Biochemist: The target is the dehydratase GME11372 from Pestalotiopsis microspora. What is the site like?

Structural biologist: It combines a helical stretch with neighbouring loops, and mixes hydrophobic side chains with charged ones.

Biochemist: The target sequence is: MSSQPAADDVIGCLAAVYDWAESFDTKDWDRLRTVLAPTMRIDYTQVMGKIWESMPADDFIPLASDPKFLGNPLLKTQHFIGASKWEKTSDDEITGRHQVRVAHQRYADSGMKEVAKKGHAHGGATTWFKRVDGVWKFAGLCPDIRWSEYNYDEMFGEN

The binder is a 125-residue nanobody that starts as: EVQLVESGGGVVQPGRSLRLSCAASGFTFDQYLMHWVRQAPGKGLEWIGNINVLGSTYYNPSLKSLVTISRDDSTNTLYLQMNSLRAEDTAIYYCARGPGPSGRYRGNLGGLDYWGKGTLVTVSS

Predicted starting complex, target first:
């Protein structure tokens, strides 16, 4: 039965999603590893056209940090997580629903001065959290991109 | 039923190039990490490299300059391009499926869940 989570549960999930977003935006893959549950549900239908119902975190990190994705050193991002709602779906599972904006900017070269492309996604996301050894860990996401602007469709892939 | 079928093997002269193919069926090919592995006569299995769902490749450092792995998700086909072949490249070449989408394979061949039957490449003058 689902219920409203306790405040401390929400604080834990907020910390996890913050570290998740900050890890991508600063390309801190060691931090990302610390926040992830051992297995994750990754619904990247709108991002890659792919769904993984039970992806090990050890497979997610190399996918996320790939140079053709968020690990592109010429790509800067801002994953802005706004207002959120939370639902406790079991003693050890929480679902989050969020307003989200992600800014993307690709630079022309490693000098990081001249912008080559930009593209931004706007909408929401569903996130999943699991309690692992008493700590809430990030256990997956499903972006809900409602609209995008500029060259969003060209932000990933080869430079 | 998952199937992986290698082709393109045969006898080739030293110094020549050869492209092997692996036709995949029975699974969603574009969601899997795919590998090439070889076994020379009387030797153990040698991991050649892999290619992840984004097309990023990782290679055995000793073979990196000699091979190129690619994939065509529209035809469910994995490729191995080998250049400047030497007699020591004589081997049975296998394609294999990894358990996840990642390119970070740490040399544990036991994690490869489905294998083809292999195709023999003989480098001989």
């Amino acid at each position: 039965m689902s219920s409203q989570p306790a405040a401390d549960d929400v604080i834990g999930c907020l910390a996890a999603v913050y570290d998740w977003a900050e890890s991508f935006d600063t390309k801190d893959w060691d931090r990302l590893r610390t926040v992830l549950a051992p297995t994750m549900r990754i619904d990247y239908t709108q991002v890659m056209g792919k769904i993984w119902e039970s992806m090990p975190a050890d497979d997610f990190i190399p996918l996320a940090s790939d140079p053709k994705f968020l690990g592109n050193p010429l790509l800067k991002t801002q994953h802005f997580i706004g207002a959120s709602k939370w639902e406790k779906t079991s003693d050890d599972e929480i679902t989050g629903r969020h307003q989200v904006r992600v800014a993307h900017q690709r630079y022309a070269d490693s000098g990081m001065k001249e912008v080559a492309k930009k593209g931004h996604a706007h909408g929401g996301a569903t996130t999943w959290f699991k309690r692992v050894d008493g700590v809430w860990k990030f256990a997956g996401l499903c972006p809900d991109i409602r609209w995008s602007e500029y060259n969003y469709d060209e932000m990933f892939g080869e430079n | 039923e998952v199937q992986l079928v290698e082709s393109g093997g045969g006898v080739v002269q030293p110094g020549r190039s050869l492209r092997l193919s692996c036709a995949a069926s029975g699974f969603t090919f574009d969601q899997y990490l795919m590998h090439w592995v070889r076994q020379a006569p009387g030797k153990g299995l040698e991991w050649i490299g892999n290619i992840n769902v984004l097309g990023s490749t990782y290679y055995n450092p000793s073979l990196k300059s000699l091979v190129t792995i690619s994939r065509d998700d529209s035809t469910n086909t994995l490729y191995l391009q080998m250049n400047s072949l030497r007699a020591e490249d004589t081997a049975i070449y296998y394609c294999a499926r990894g358990p996840g989408p990642s390119g970070r394979y740490r040399g544990n061949l036991g994690g490869l869940d489905y294998w083809g039957k292999g195709t023999l490449v003989t480098v001989s003058s």

Structural biologist: Numbering runs sequentially along each chain, without an antibody scheme. All structures and outcomes here are computed, not measured. The starting design has no reliable placement on the target, and each trial is compared with the parent, the best design so far.

Biochemist: What does Asp30 to Ser do in the binder's CDR1?

Structural biologist: The modelled interaction stays just as poor. Removing this negative charge leaves the placement uncertain, so the parent is kept.

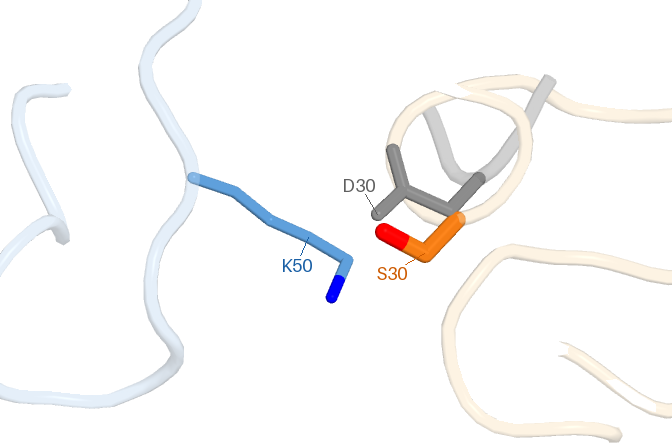
Asp30 to Ser, with the old side chain gray, the new one orange and target Lys50 blue. These views use one predicted model apiece and draw its polar contacts as dashes; the discussion ignores those that don't recur across predictions.

Biochemist: And Tyr32 to Leu, in the same loop?

Structural biologist: Predicted binding is about the same. Neither the ring nor the smaller aliphatic side chain gives dependable contacts, and the mutation is set aside.

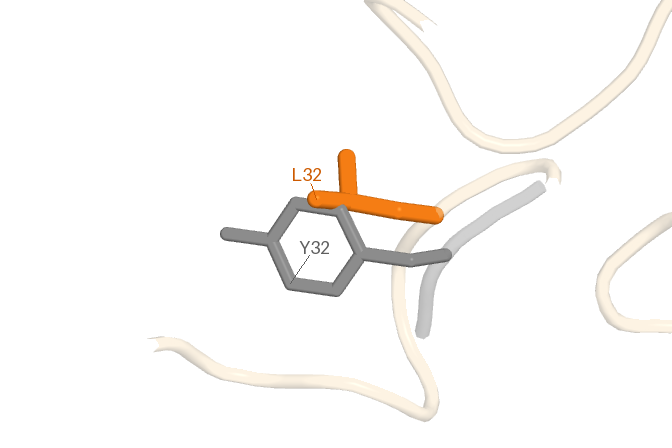
Tyr32 to Leu, with no target residue near enough to draw.

Biochemist: What about Gln31 to Tyr, between those positions?

Structural biologist: It leaves the modelled interaction equally poor. With a ring replacing the amide, the binder still finds no convincing position, so the parent stays.

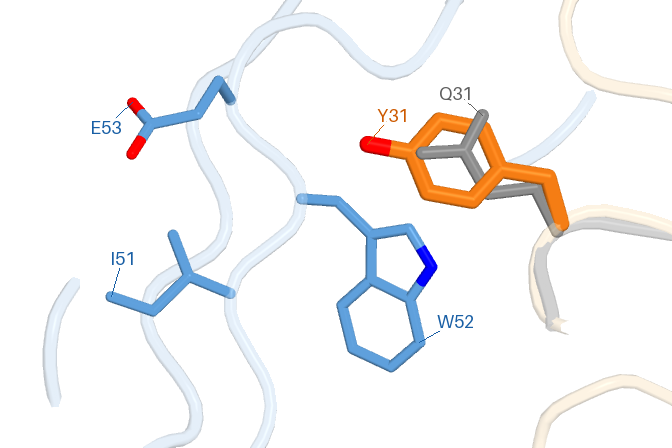
Gln31 to Tyr near target Ile51, Trp52 and Glu53, with the old binder overlaid on the new pose.

Biochemist: In CDR3, how does Pro101 to Tyr fare?

Structural biologist: Again, predicted binding is no stronger. Trading rigid proline for a large aromatic residue doesn't settle the placement, and the starting design remains the parent.

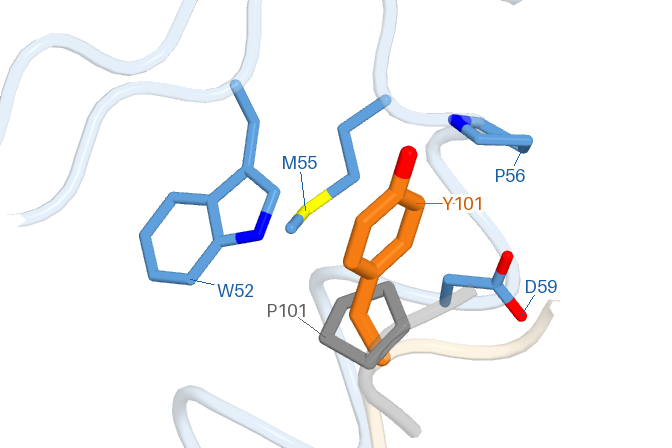
Pro101 to Tyr beside target Trp52, Met55, Pro56 and Asp59.

Biochemist: Suppose Asp30 to Ser and Tyr32 to Leu are combined with Leu33 to Asp, all in CDR1.

Structural biologist: The modelled interaction gets much stronger, and this becomes the parent. The binder now has a defined position, with its Ser30 lying against target Lys50 and making a backbone hydrogen bond to it. Binder Leu32 and Asp33 have no consistent target contacts, so they may act through loop shape. The first two mutations do little singly, but Asp33 is never tried alone, so the credit belongs to the combination.

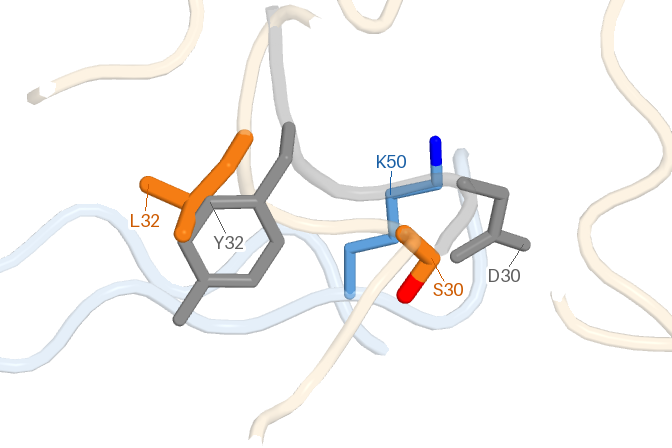
Asp30 to Ser and Tyr32 to Leu, with target Lys50.

Biochemist: From there, what about Ser30 to Trp, with Leu54 to Glu and Gly55 to Trp in CDR2?

Structural biologist: Predicted binding becomes far weaker, so none is kept. In the parent, binder Leu54 rests against target Met48, Leu63 and Asp66, while binder Gly55 grazes target Lys68. The mutant has no reliable placement. Glutamate may suit that partly hydrophobic, partly acidic patch poorly, but either bulky tryptophan could also be responsible.

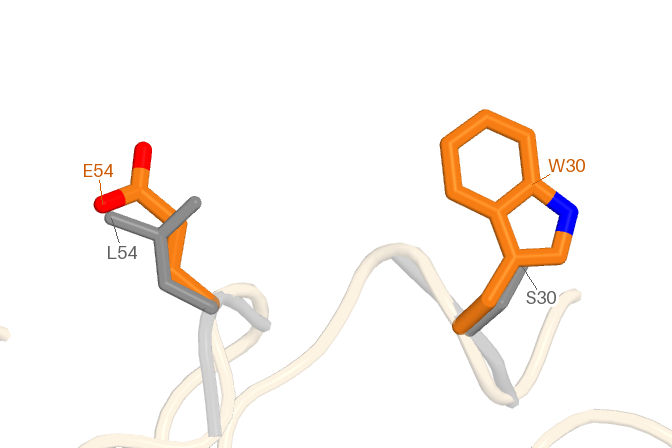
Leu54 to Glu and Ser30 to Trp, with the old binder overlaid on the new pose and no target residue close enough to show.

Biochemist: And Gly55 to Asp, Pro101 to Glu and Ser102 to Gln?

Structural biologist: That greatly weakens the modelled interaction, and the parent stands. Its Pro101 sits against target Trp52, Met55, Asp59 and Leu63. Its Ser102 hydrogen-bonds to target Asp59 and also touches Pro62 and Leu63. After mutation, the placement is uncertain. Repulsion from the target's aspartates or crowding at the helix is plausible, though this trial can't separate the causes.

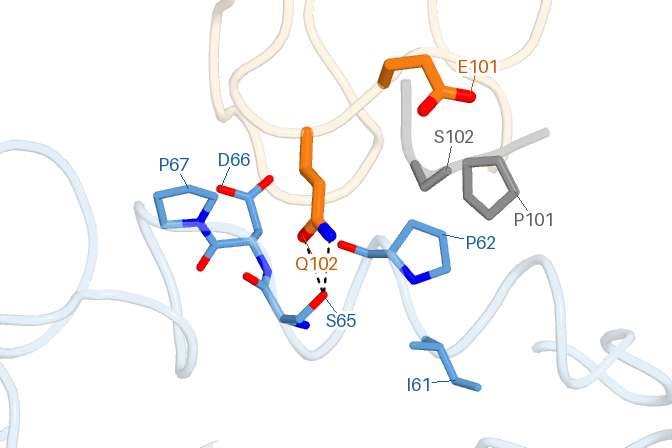
Ser102 to Gln and Pro101 to Glu near target Ile61, Pro62 and Asp66, with the old binder overlaid on the new pose.

Biochemist: What happens with Val53 to Met, Leu54 to Val and Gly55 to Lys, all in CDR2?

Structural biologist: The computed interaction is much weaker, and the set is dropped. The parent's Val53 nestles against target Trp52 and Leu63 and makes a backbone hydrogen bond to Lys50, whereas the mutant can't be placed with confidence. Methionine may be too long, or the loop may need glycine's backbone freedom.

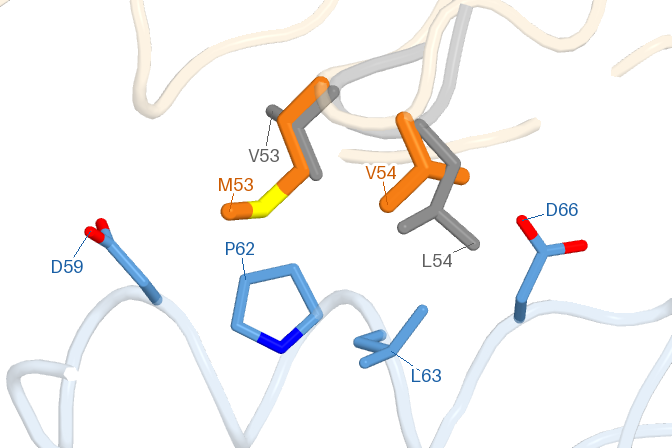
Val53 to Met and Leu54 to Val near target Asp59, Pro62, Leu63 and Asp66, with the old binder overlaid on the new pose.

Biochemist: How about Pro99 to Lys alone, in CDR3?

Structural biologist: The modelled interaction gets far stronger, so Lys99 joins the parent. Neither proline nor lysine touches the target consistently, so the contacts don't explain the gain. Removing proline's backbone restriction might help CDR3 adopt a more suitable shape.

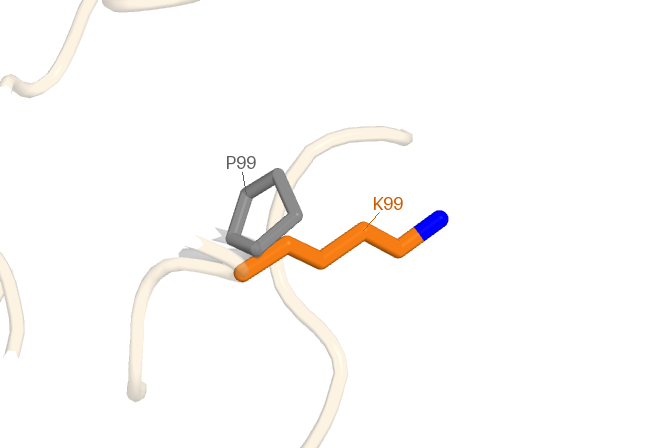
Pro99 to Lys, with no target residue within drawing distance.

Biochemist: What does Gln31 to Phe do?

Structural biologist: It sharply weakens predicted binding, so glutamine stays. Binder Gln31 hydrogen-bonds to the backbone of target Ile51, lies against Trp52 and bonds to that tryptophan through its own backbone. With phenylalanine, no dependable pose remains. The ring can't replace the amide's hydrogen bonding, which probably matters here.

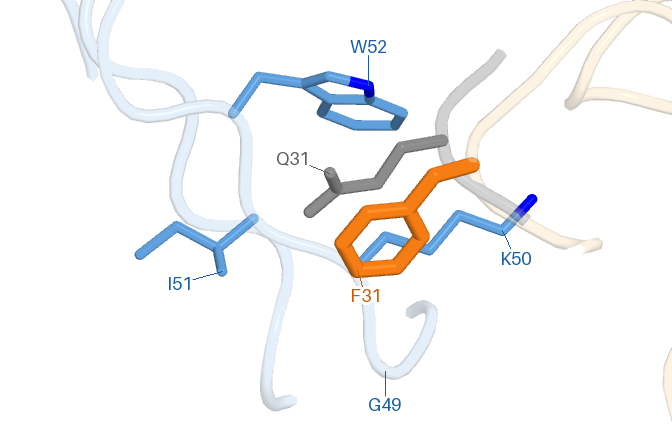
Gln31 to Phe beside target Gly49, Lys50, Ile51 and Trp52.

Biochemist: And Arg104 to Glu, in CDR3?

Structural biologist: A much weaker modelled interaction results, and arginine is retained. Binder Arg104 lies against target Asp58 and Asp59 and forms salt bridges with them. Glutamate makes no lasting contact, presumably because like charges repel. The interface also rearranges: binder Pro101 loses target Trp52, and binder Leu54 exchanges target Asp66 for Phe69.

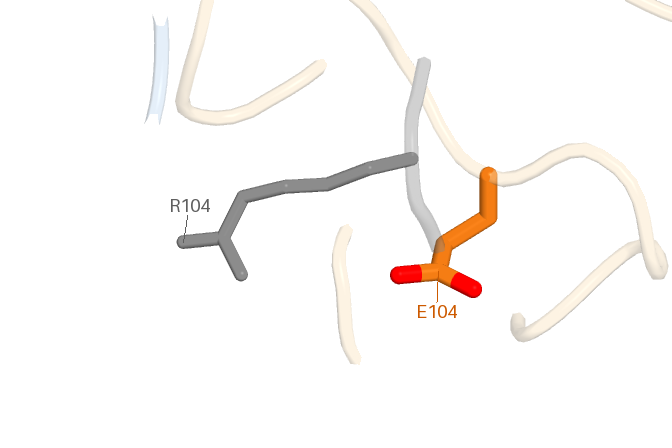
Arg104 to Glu, with the old binder overlaid on the new pose and no target residue near enough to draw.

Biochemist: What about Ser30 to Tyr together with Pro101 to Val?

Structural biologist: The pair strengthens the modelled interaction and is carried forward. Binder Tyr30 still touches target Lys50, without serine's backbone bond, but also reaches Trp52 and hydrogen-bonds to the Ile51 backbone. Binder Val101 keeps target Met55, Asp59 and Leu63, gains a backbone hydrogen bond to Asp59 and loses Trp52.

Elsewhere, binder Val53 loses its bond to target Lys50, binder Leu54 leaves target Met48, and binder Arg104 loses its salt bridge to target Asp58. This trial alone can't say which mutation outweighs those losses.

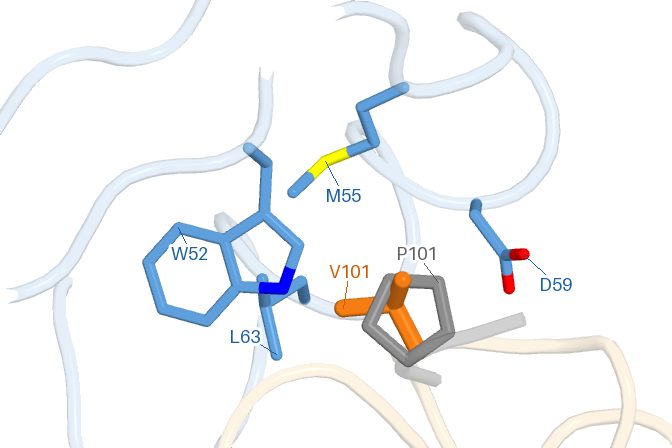
Pro101 to Val with target Trp52, Met55, Asp59 and Leu63.

Biochemist: How does Leu54 to Val fare by itself?

Structural biologist: Predicted binding hardly changes, and the parent keeps leucine. The shorter valine still meets target Leu63 and Phe69 but no longer Asp66, which also loses its hydrogen bond from binder Asn52. That suggests the hydrophobic contacts matter most at this position.

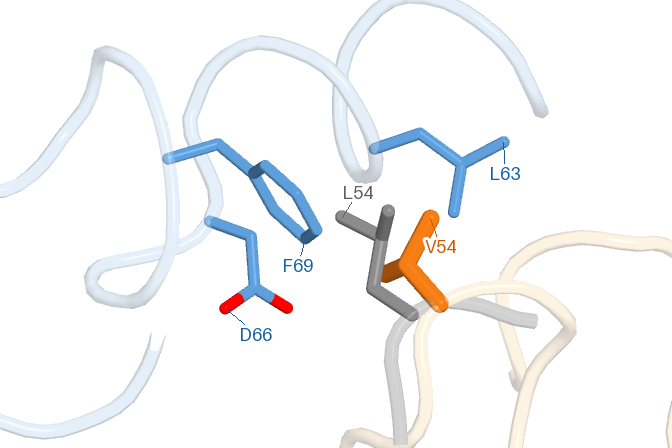
Leu54 to Val with target Leu63, Asp66 and Phe69.

Biochemist: And Tyr30 to Asp, with Val101 to Pro and Gly110 to Asn in CDR3?

Structural biologist: The modelled interaction probably gets weaker, so the parent is unchanged. Binder Asp30 touches target Lys50 and makes a backbone bond to it, but loses Ile51 and Trp52. Binder Pro101 regains target Trp52 while giving up the backbone bond to Asp59, and the earlier contacts of binder Val53, Leu54 and Arg104 return. Binder position 110 has no stable contact either way. Opposing effects may be mixed here.

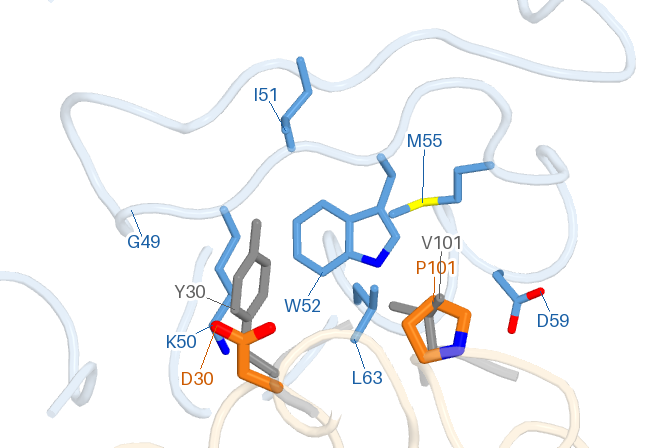
Val101 to Pro and Tyr30 to Asp, with target residues including Lys50, Trp52, Met55 and Asp59.

Biochemist: What if Val101 to Pro is the only mutation?

Structural biologist: Then the modelled interaction gets stronger, giving a new parent. Proline gives up valine's backbone bond to target Asp59 but adds Trp52 to its packing, and binder Arg104 recovers its salt bridge with target Asp58. Proline rings often sit well against aromatic ones, which may help. This also implies that Tyr30 drives the earlier gain from its pairing with valine.

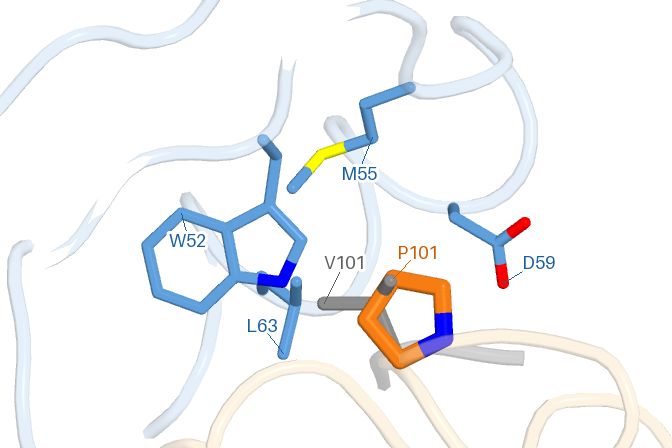
Val101 to Pro with target Trp52, Met55, Asp59 and Leu63.

Biochemist: What follows from Tyr30 to Asp plus Arg104 to Tyr?

Structural biologist: Predicted binding weakens greatly, and neither is kept. Binder Tyr104 still lies against target Asp58 and Asp59 but can't form salt bridges. Binder Asp30 contacts only target Lys50. Binder Gln31 loses its bond to target Ile51, and both it and binder Val53 stop packing against target Trp52. Either mutation could contribute.

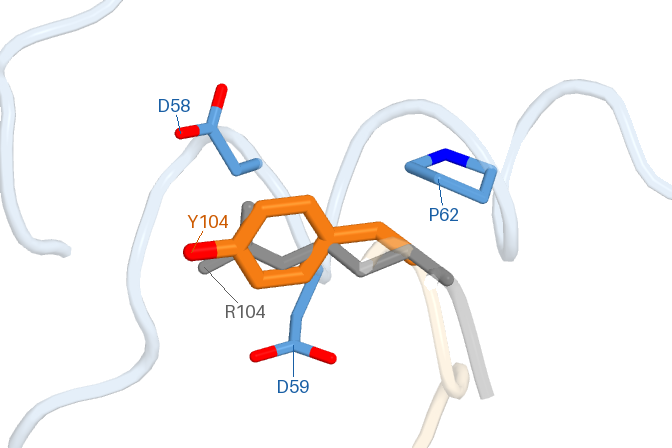
Arg104 to Tyr with target Asp58, Asp59 and Pro62.

Biochemist: And Tyr30 to Asp on its own?

Structural biologist: That is enough to make the modelled interaction far weaker, so tyrosine stays. Binder Asp30 and Val53 gain backbone bonds to target Lys50, but tyrosine's contacts with target Ile51 and Trp52 disappear. Aspartate forms no salt bridge with the lysine and, like serine, seems too short to span this loop.

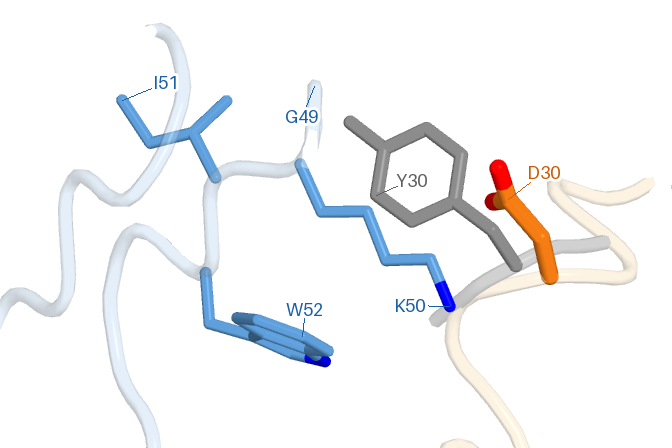
Tyr30 to Asp with target Gly49, Lys50, Ile51 and Trp52.

Biochemist: What about Arg104 to Ala?

Structural biologist: The computed interaction gets weaker, and the parent holds. Alanine only brushes target Asp58 and Pro62. The salt bridges go, as does the hydrogen bond from binder Asn52 to target Asp66. Together with the glutamate result, this suggests that positive charge matters here.

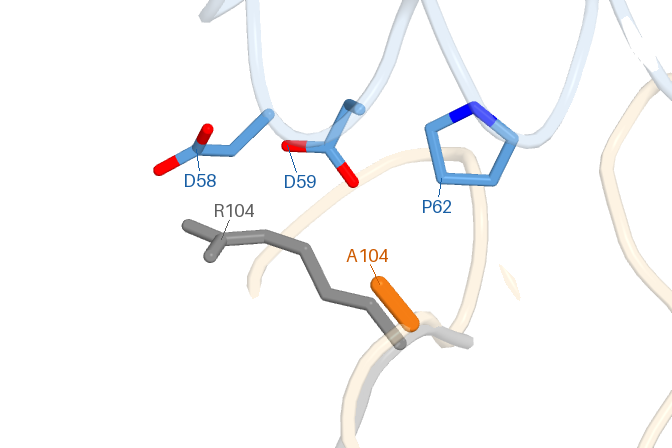
Arg104 to Ala with target Asp58, Asp59 and Pro62.

Biochemist: Which design comes out best overall?

Structural biologist: The one carrying Asp30 to Tyr, Tyr32 to Leu, Leu33 to Asp and Pro99 to Lys. Its interface is confidently predicted, and its modelled interaction is far stronger than the starting design's.

Its sequence is: EVQLVESGGGVVQPGRSLRLSCAASGFTFYQLDMHWVRQAPGKGLEWIGNINVLGSTYYNPSLKSLVTISRDDSTNTLYLQMNSLRAEDTAIYYCARGKGPSGRYRGNLGGLDYWGKGTLVTVSS

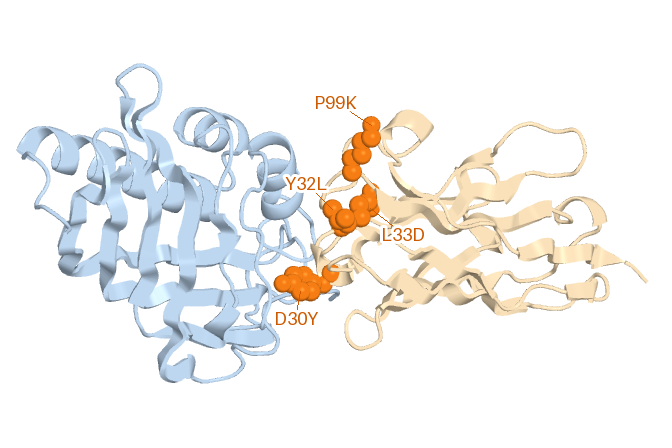
The final complex, with the target pale blue, the binder pale orange and side chains that differ from the start as orange spheres.

Biochemist: So what does this target want from a binder?

Structural biologist: The predictions favor compact hydrophobic side chains, binder Val53, Leu54 and Pro101, over the target patch formed by Trp52, Met55, Leu63 and Phe69, with valine tolerated at 54. Along the target loop from Lys50 to Trp52, they favor side chains that both pack and hydrogen-bond, as binder Tyr30 and Gln31 do. Target Asp58 and Asp59 appear to want a positive partner, binder Arg104, with the small, polar Ser102 alongside.

Around these, binder Asn52 and Ser56 hydrogen-bond to target Asp66, the backbone of binder Gly55 bonds to target Lys68, and Asp73 in the binder's framework forms a salt bridge with target Lys50. Binder Lys99 is worth retaining despite lacking stable contacts, as are Leu32 and Asp33, though their support comes only from a combination.

In the binder, the predictions argue against aspartate at 30, phenylalanine at 31, valine in place of Pro101, and removing or reversing the charge at 104. They also disfavor the grouped mutations that add bulk or charge at 53 to 55 and 101 to 102, without singling out any member.